Target, an ArsR family transcriptional regulator from Pseudomonadota: MKIEAMTETAERVAELMKTLSHPKRLLILCNLVEGERSVGDLARLTDMRETAVSQQLALLRREGIVAPRREAQSILYRLARPDVAELLGFLYATYCTPSETTEGAAPITESVA

Starting design, a nanobody numbered sequentially along the chain shown: QVQLVESGGGLVQAGGSLRLSCGASGTDDPALIMGWYRQASGKQRELVASIASNGITNYADSVKGRFTISRDNAKNTVYLQMNSLKPEDTAVYYCKAIFYLDDSTNAYWGQGTQVTVSS

The two are predicted to dock like this:
């Protein structure tokens, strides 16, 4: 592996890690591992104000990490990068103990489609 | 379309063992996370155990040392070995899997399998 290619890769990965290093941002991202969520759902799930969640989502959107999708009169956010989704899946499985209460996620996804 | 099918539930005496299986169909991609949740009558659904595609596991405190989760990525199947069962383990056990499909994470649930532990 050439040193220039390795250095460029390290810089890109370092910037991703800086983006992910904020605790409240990580909470938002971990909740998106479960599926698409609105700002209101994320605020409730992370114990944040909706304006703070929206600000974090704007930063994540600029990096391509999340993307919005319109559903009726709501906007849902999703993890938009498969490499980030895989990394978050690892972190989720390693460090996160899901809440016993999953009001916004689990009952909605119980249907067999 | 992804479908999850659980099997292996049933009635067992306290101290006994059961092994649950859950196979995913409808995709060749390995799940990001597979896991087992349970819901006792009148209670909230709770995580029992989860396992990532690389084998990293997480367990609820109430089952550590008694239950073991494992997965077979080639078959997209997750297993839960339940030993030293107690009456408080009685619940419907649900398989869950999270996939990255269609440019998004999607969670899928099985229909559940009843586990009943008699005293």
């Amino acid at each position: 592996m050439k040193i220039e290619a390795m250095t460029e890769t390290a810089e890109r990965v370092a910037e991703l890690m800086k983006t992910l290093s904020h605790p409240k941002r990580l909470l938002i991202l971990c909740n998106l591992v479960e599926g698409e969520r609105s700002v209101g759902d994320l605020a409730r799930l992370t114990d944040m104000r909706e304006t703070a969640v929206s600000q974090q989502l704007a930063l994540l959107r600029r990096e391509g990490i999340v993307a919005p999708r319109r559903e009726a009169q709501s906007i849902l956010y999703r993890l938009a990068r498969p490499d980030v989704a895989e990394l978050l899946g690892f972190l989720y499985a390693t460090y996160c103990t899901p809440s016993e209460t999953t009001e916004g996620a689990a009952p909605i996804t119980e249907s067999v489609a | 379309q992804v479908q999850l099918v659980e099997s292996g539930g049933g009635l067992v005496q306290a101290g006994g063992s059961l092994r649950l299986s859950c196979g995913a169909s409808g995709t060749d991609d390995p799940a990001l996370i597979m896991g087992w949740y349970r819901q006792a009558s009148g209670k909230q659904r709770e995580l029992v155990a989860s396992i990532a595609s690389n084998g990293i596991t997480n367990y609820a405190d109430s089952v550590k040392g008694r239950f073991t989760i494992s997965r077979d990525n080639a078959k997209n199947t997750v297993y839960l070995q339940m030993n030293s069962l107690k009456p408080e383990d009685t619940a419907v056990y649900y398989c869950k899997a999270i996939f990255y499909l269609d440019d998004s994470t999607n969670a899928y649930w099985g229909q559940g399998t009843q586990v009943t532990v008699s005293s």

Both the structures and the effects on binding described here are computed estimates, and none has been tested in the laboratory.

### Design 1: T105N

The starting design is the first current lead. T105 sits in the nanobody's third binding loop, CDR3. Its side chain hydrogen-bonds to the backbone of the target's L32 and V33, at the end of a helix, and also packs against V33. The substitution puts asparagine there.

T105N is predicted to bind worse than the current lead, which stays unchanged. The model does not place the new side chain reliably, so its contacts are unknown. Asparagine is polar but lacks threonine's methyl group, which may weaken the packing on V33.

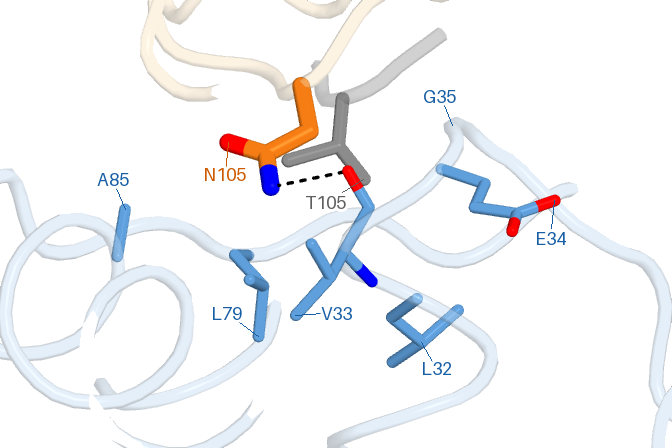
T105N in the binder, with the old side chain in gray, the new one in orange and the target's residues, including L32, V33 and G35, in blue. The close-ups each come from a single predicted structure, whose polar contacts are dashed; the text follows the consensus of the predictions, so the two can differ.

### Design 2: I56V, I98L, Y108F

Three substitutions arrive together. In CDR2, I56 packs on the target's F90. In CDR3, I98 rests against the target's V33 and E34, while Y108 makes no lasting contact with the target.

The current lead holds its place, because the trio is predicted to bind worse. No trustworthy placement emerges for the new residues. All three changes are conservative, and the contacts do not show which one is responsible.

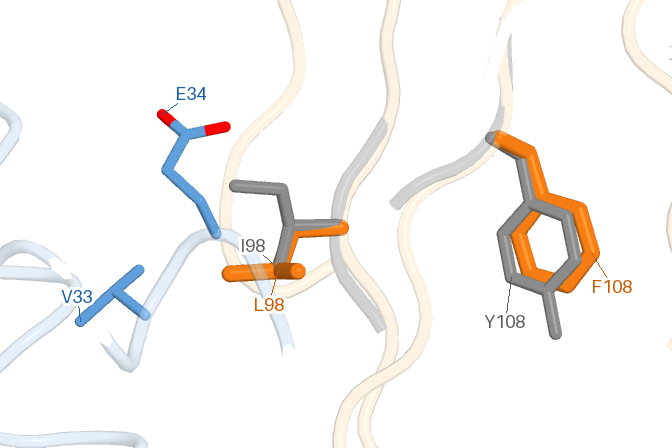
I98L and Y108F laid onto the earlier design's pose, near the target's V33 and E34.

### Design 3: N54W

N54, in CDR2, packs on the target's F90, an aromatic residue on a helix. Tryptophan replaces a small polar side chain with a large aromatic one.

Worse binding is predicted, and N54 is kept. The position of the tryptophan is too uncertain to read contacts from. An aromatic partner for F90 sounds attractive, but the added bulk may not fit in this spot.

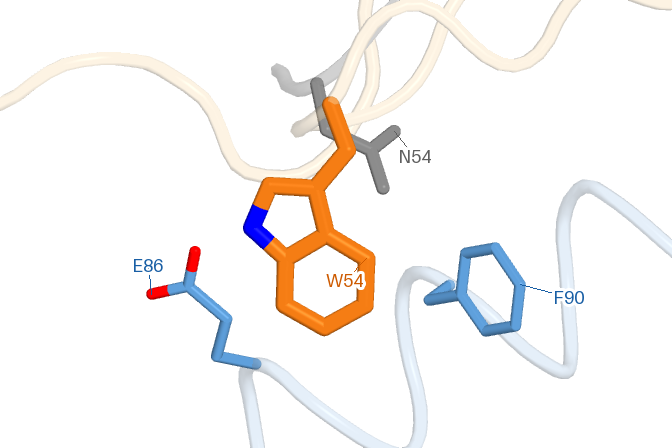
N54W in the binder, beside the target's E86 and F90.

### Design 4: Y100E

Y100 is a busy CDR3 residue. Its side chain hydrogen-bonds to the backbone of the target's L79 and A80, and it packs on R81, P82 and A85. Glutamate is smaller, has no ring and carries a negative charge.

This design is predicted to bind worse than the current lead, so the tyrosine remains. The model gives no dependable view of the glutamate. A likely cause is the loss of the ring that covered P82 and A85, which a charged side chain replaces poorly.

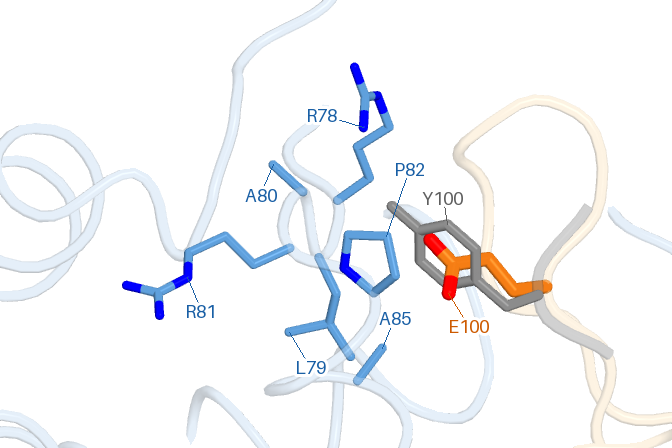
Y100E in the binder, with the target's L79, A80, R81, P82 and A85 among the residues drawn.

### Design 5: N58I, Y100F, A107L

Here Y100 changes to phenylalanine, which keeps the ring but drops the hydroxyl. Two neighbors of the interface change with it: N58 in CDR2, which only grazes the target's A93, C96, T97 and P98, and A107 in CDR3, which lightly brushes E34.

The combination is predicted to bind worse, and none of it is carried forward. The new contacts cannot be resolved. Losing the tyrosine hydroxyl could contribute, since phenylalanine cannot make its hydrogen bonds, but the other two changes may matter as much.

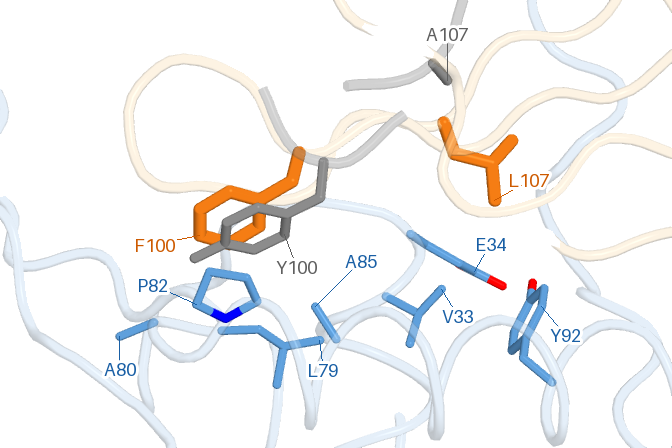
Y100F and A107L in the binder, near the target's E34, L79, A80, P82 and A85.

### Design 6: Y100N

The same tyrosine, with its hydrogen bonds to the backbone of the target's L79 and A80 and its packing on R81, P82 and A85, now becomes asparagine. The new side chain is polar, but much smaller.

Predicted binding is again worse than that of the current lead, which keeps Y100. The modeled placement of the asparagine is unreliable. Asparagine can still form hydrogen bonds, so the missing aromatic bulk is the more likely problem.

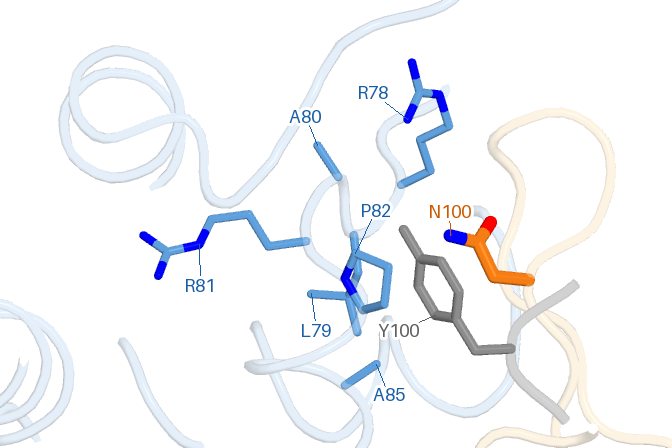
Y100N in the binder, with the target's L79, A80, R81, P82 and A85 among the residues drawn.

### Design 7: D103Q

D103 lies farther along CDR3, where its backbone, not its side chain, hydrogen-bonds to the target's R78. Glutamine is a little longer and has no charge.

The substitution is predicted to bind worse and is set aside. Its new contacts remain unclear. One possible reason is electrostatic: the aspartate's negative charge suits a spot next to a positive arginine, and glutamine removes it.

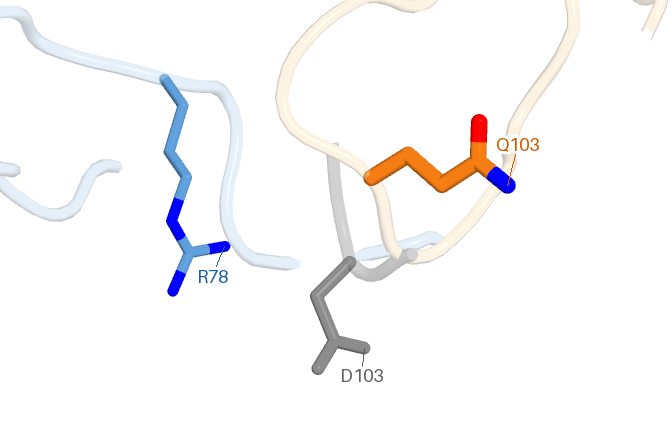
D103Q laid onto the earlier design's pose, beside the target's R78.

### Design 8: Y100L

Leucine now takes the place of Y100, the residue that bonds to the backbone of the target's L79 and A80 and packs on R81, P82 and A85. It is greasy and fairly bulky, but has neither a ring nor a polar group.

Worse binding is predicted, and the current lead is still the starting design. Where the leucine settles is uncertain. It could pack against P82 and A85, yet it cannot replace the tyrosine's hydrogen bonds, which may explain the loss.

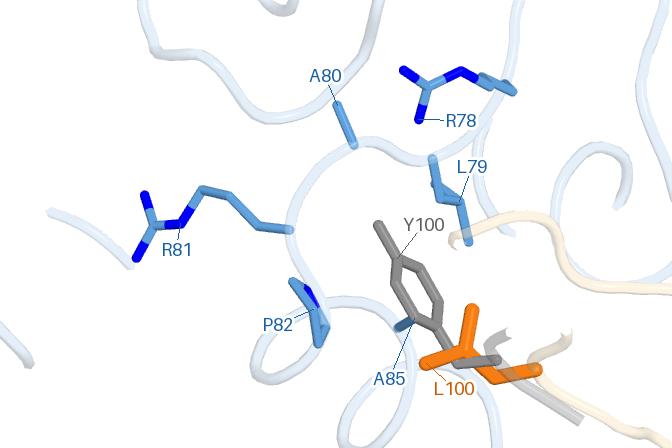
Y100L in the binder, with the target's L79, A80, R81, P82 and A85 among the residues drawn.

### Design 9: S50R

S50, in CDR2, only skims the target's A93. Arginine gives this position a long, positively charged side chain.

This design is predicted to bind better and becomes the current lead, carrying S50R forward. R50 hydrogen-bonds to the backbone of the target's Y92 and C96 and packs on Y92 and A93. The nanobody's modeled pose also shifts. The longer side chain probably helps by reaching polar backbone that serine could not, though the shift may contribute.

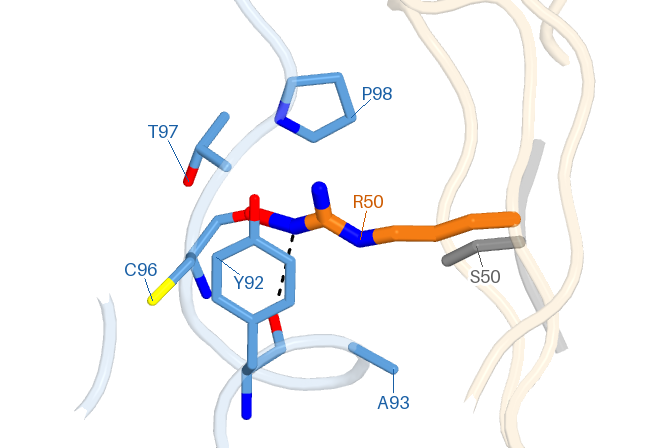
S50R in the binder, near the target's Y92, A93 and C96.

### Design 10: I56S

In the current lead, I56 packs on the target's F90 and T94. Serine is smaller and polar, so some greasy contact is exchanged for a hydroxyl.

Predicted binding is better, and I56S joins S50R in the new current lead. S56 still touches F90 and now hydrogen-bonds to T94. Elsewhere, T105 gains a bond to the backbone of the target's G35. The likely benefit is a polar partner for the threonine at little cost in packing.

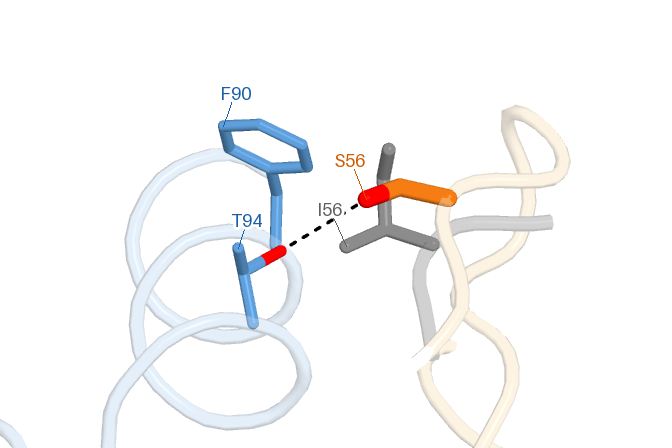
I56S in the binder, beside the target's F90 and T94.

### Design 11: S104W

S104, in CDR3, hydrogen-bonds to the target's E36 and packs on E36 and R78. Tryptophan is far larger and cannot be expected to sit the same way.

The design is predicted to bind much worse than the current lead, which retains S104. The model offers no reliable position for the tryptophan. Its size is the simplest suspect, since a small side chain was sitting close to two target residues.

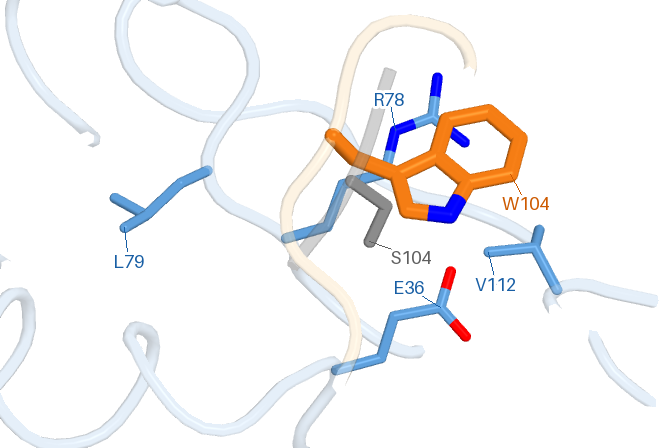
S104W in the binder, near the target's E36 and R78.

### Design 12: I33V, N58H, S104A

I33, in CDR1, packs on the target's G89, Y92 and A93. N58 hydrogen-bonds to the backbone of T94, and S104 makes the contacts with E36 and R78 just described. The substitutions trim I33, enlarge N58 and remove the hydroxyl of S104.

Together they are predicted to bind better, and all three enter the current lead. V33 keeps its predecessor's contacts, H58 keeps the bond to T94 and adds packing on it, and A104 still packs on E36 and R78 without the hydrogen bond. I98 now reaches Y92, and the backbone of D102 bonds to R69, while T105 loses its bond to G35. H58's larger ring may help, but the three effects cannot be separated.

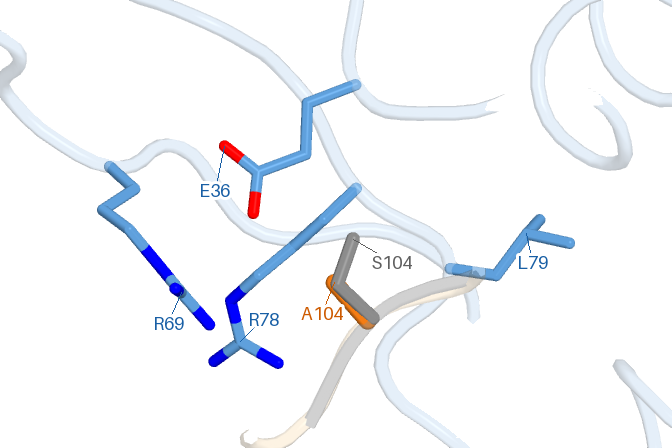
S104A in the binder, near the target's E36, R69 and R78.

### Design 13: R50Y, S53Y, D102N

R50 hydrogen-bonds to the backbone of the target's Y92, A93 and C96, packs on Y92 and A93, and forms a salt bridge with E100. S53 hydrogen-bonds to E86, and the backbone of D102 bonds to R69. All three residues change here.

This combination is predicted to bind much worse, so the current lead keeps its originals. Y50 bonds to and packs on Y92 and still packs on A93, but its salt bridge is gone. Y53 merely grazes E86, N102 has no lasting contact, and H58 loses its hold on T94. Lost charge at position 50 may be part of the cause, though no single change can be blamed.

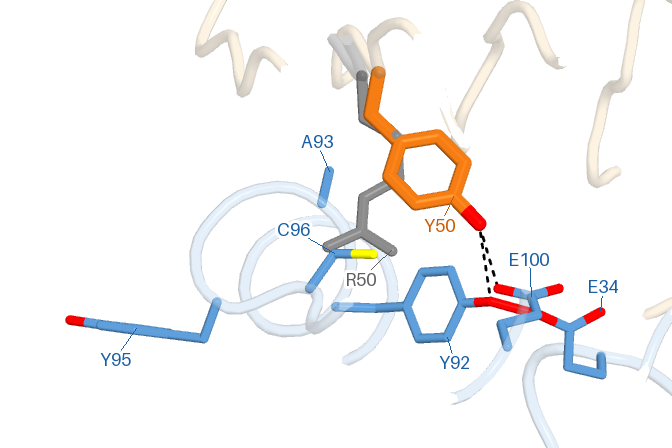
R50Y in the binder, near the target's Y92, A93, C96 and E100.

### Design 14: L32M

The binder's L32, in CDR1, packs on the target's A85 and E86. Methionine is also nonpolar, but more flexible.

The two designs are predicted to bind about equally well, and the current lead keeps L32. M32 still packs on A85 but no longer on E86. The similar greasy character of the two side chains may explain the small effect.

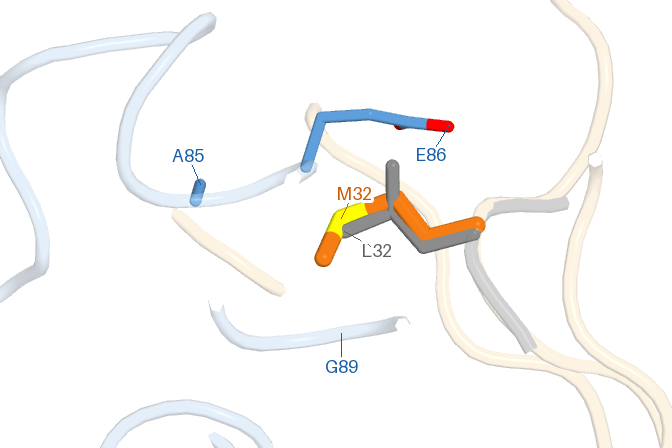
L32M in the binder, beside the target's A85 and E86.

### Design 15: P30V, R50S, S56G

P30, in CDR1, has no steady contact with the target. R50 makes the bonds, packing and salt bridge described above, and S56 packs on F90. This design returns position 50 to serine and strips position 56 to glycine.

Predicted binding is essentially unchanged, and the current lead stays as it was. V30 touches nothing steadily, S50 keeps a bond to the backbone of A93 and some packing there, and G56 only skims F90 and T94. So many lost contacts would suggest a weaker design, and the remaining ones do not explain why none is predicted.

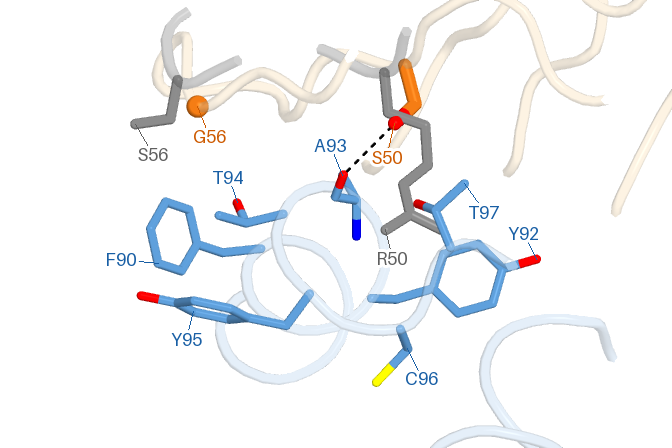
R50S and S56G in the binder, near the target's F90, A93 and T94.

### Design 16: N106V

N106, late in CDR3, lightly touches the target's E34. Valine is nonpolar and similar in size.

The substitution is predicted to bind better, and N106V is carried into the current lead. V106 still only brushes E34, while T105 next door regains its bond to the backbone of G35. That bond may help, but the direct contacts of V106 leave most of the gain unexplained.

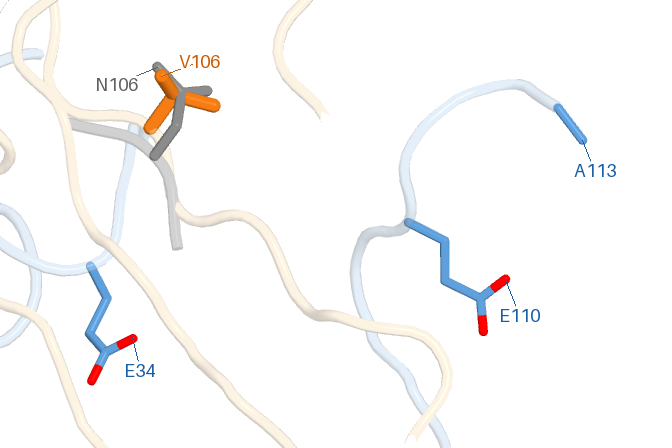
N106V in the binder, near the target's E34 and E110.

### Design 17: V33L

The binder's V33 packs on the target's G89, Y92 and A93. Leucine is one carbon larger and just as greasy.

Much worse binding is predicted, and V33 stays in the current lead. L33 keeps Y92 and A93 but loses G89. Nearby, A52 leaves F90, S56 loses its bond to T94, and I98 leaves Y92. Poor shape fit is a possible cause, but not size alone, since an isoleucine as large as leucine made all three contacts here earlier.

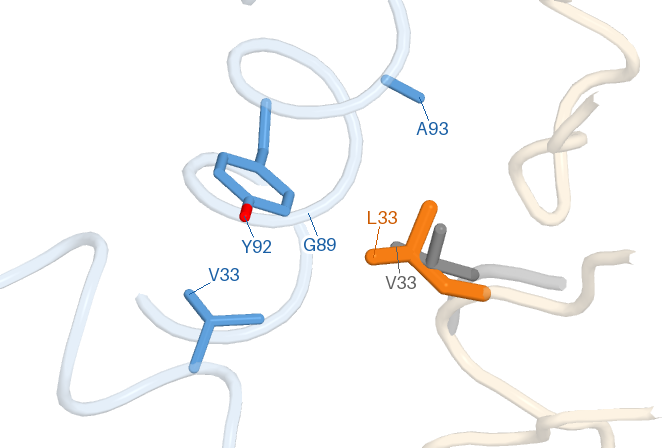
V33L in the binder, near the target's G89, Y92 and A93.

### Design 18: N54F

N54 still packs on the target's F90. Phenylalanine offers a ring smaller than tryptophan's, but much bulkier than asparagine.

This design is predicted to bind worse, leaving the current lead in place. F54 packs on E86 instead of F90, while R50 gains a salt bridge with E103. The extra salt bridge evidently does not compensate in the prediction, perhaps because a greasy ring is poorly matched to a charged glutamate.

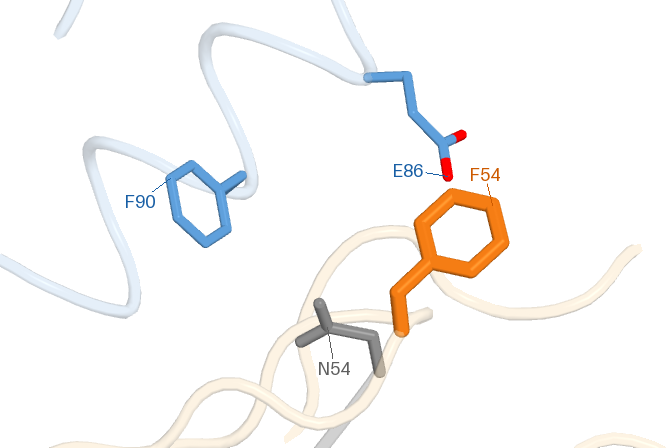
N54F in the binder, beside the target's E86 and F90.

### The best design

The overall best is the lead set by design 16. It carries S50R, I56S, I33V, N58H, S104A and N106V, and is predicted to bind much better than the starting design, with moderate confidence in its modeled interface.

Final design: QVQLVESGGGLVQAGGSLRLSCGASGTDDPALVMGWYRQASGKQRELVARIASNGSTHYADSVKGRFTISRDNAKNTVYLQMNSLKPEDTAVYYCKAIFYLDDATVAYWGQGTQVTVSS

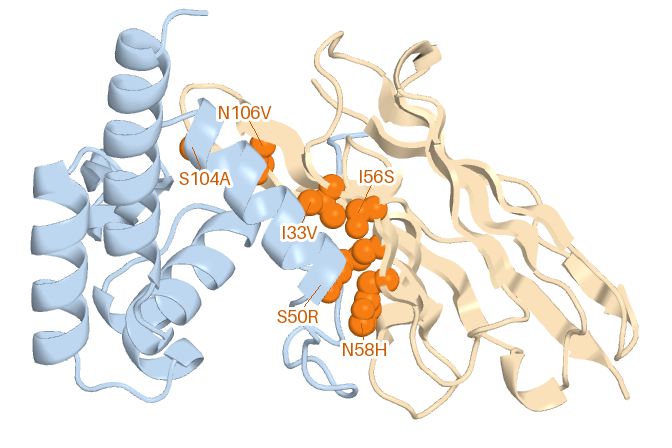
The whole final complex, with the target in pale blue, the binder in pale orange and the side chains that differ from the start shown as orange spheres.

### What this target favors in a binder

The predictions favor a tyrosine at position 100, able both to pack on the target's P82 and A85 and to hydrogen-bond to the backbone of L79 and A80. Glutamate, asparagine and leucine each did worse there alone. Phenylalanine did worse only alongside other changes, so the hydroxyl's own value is less certain.

Around the target's E34 to E36 and R78, threonine at 105 and aspartate at 103 are favored over the single alternatives tried. Position 104 calls for something small: tryptophan looks very costly, while alanine is acceptable within a favorable combination.

Against the helix carrying G89, F90, Y92 and A93, position 33 favors valine, and leucine is best avoided. Position 54 favors asparagine over large aromatic rings, even with F90 nearby. At 56, serine improved on isoleucine, though a later combination with glycine there showed no clear loss. Position 32 accepts either leucine or methionine.

Arginine at 50 helped when it was introduced, reaching the backbone of Y92 and C96. Its continuing importance is uncertain, because a later combination that restored serine was predicted to be about equal. Histidine at 58 belongs to a favorable group, but its own share is unknown. Valine at 106 is favored for reasons the contacts only partly show.

The broad pattern is a well-anchored tyrosine, small side chains where the surfaces lie close, and polar groups that can reach exposed backbone. Added bulk or aromatic surface is not a reliable gain here, and a new contact does not guarantee better predicted binding.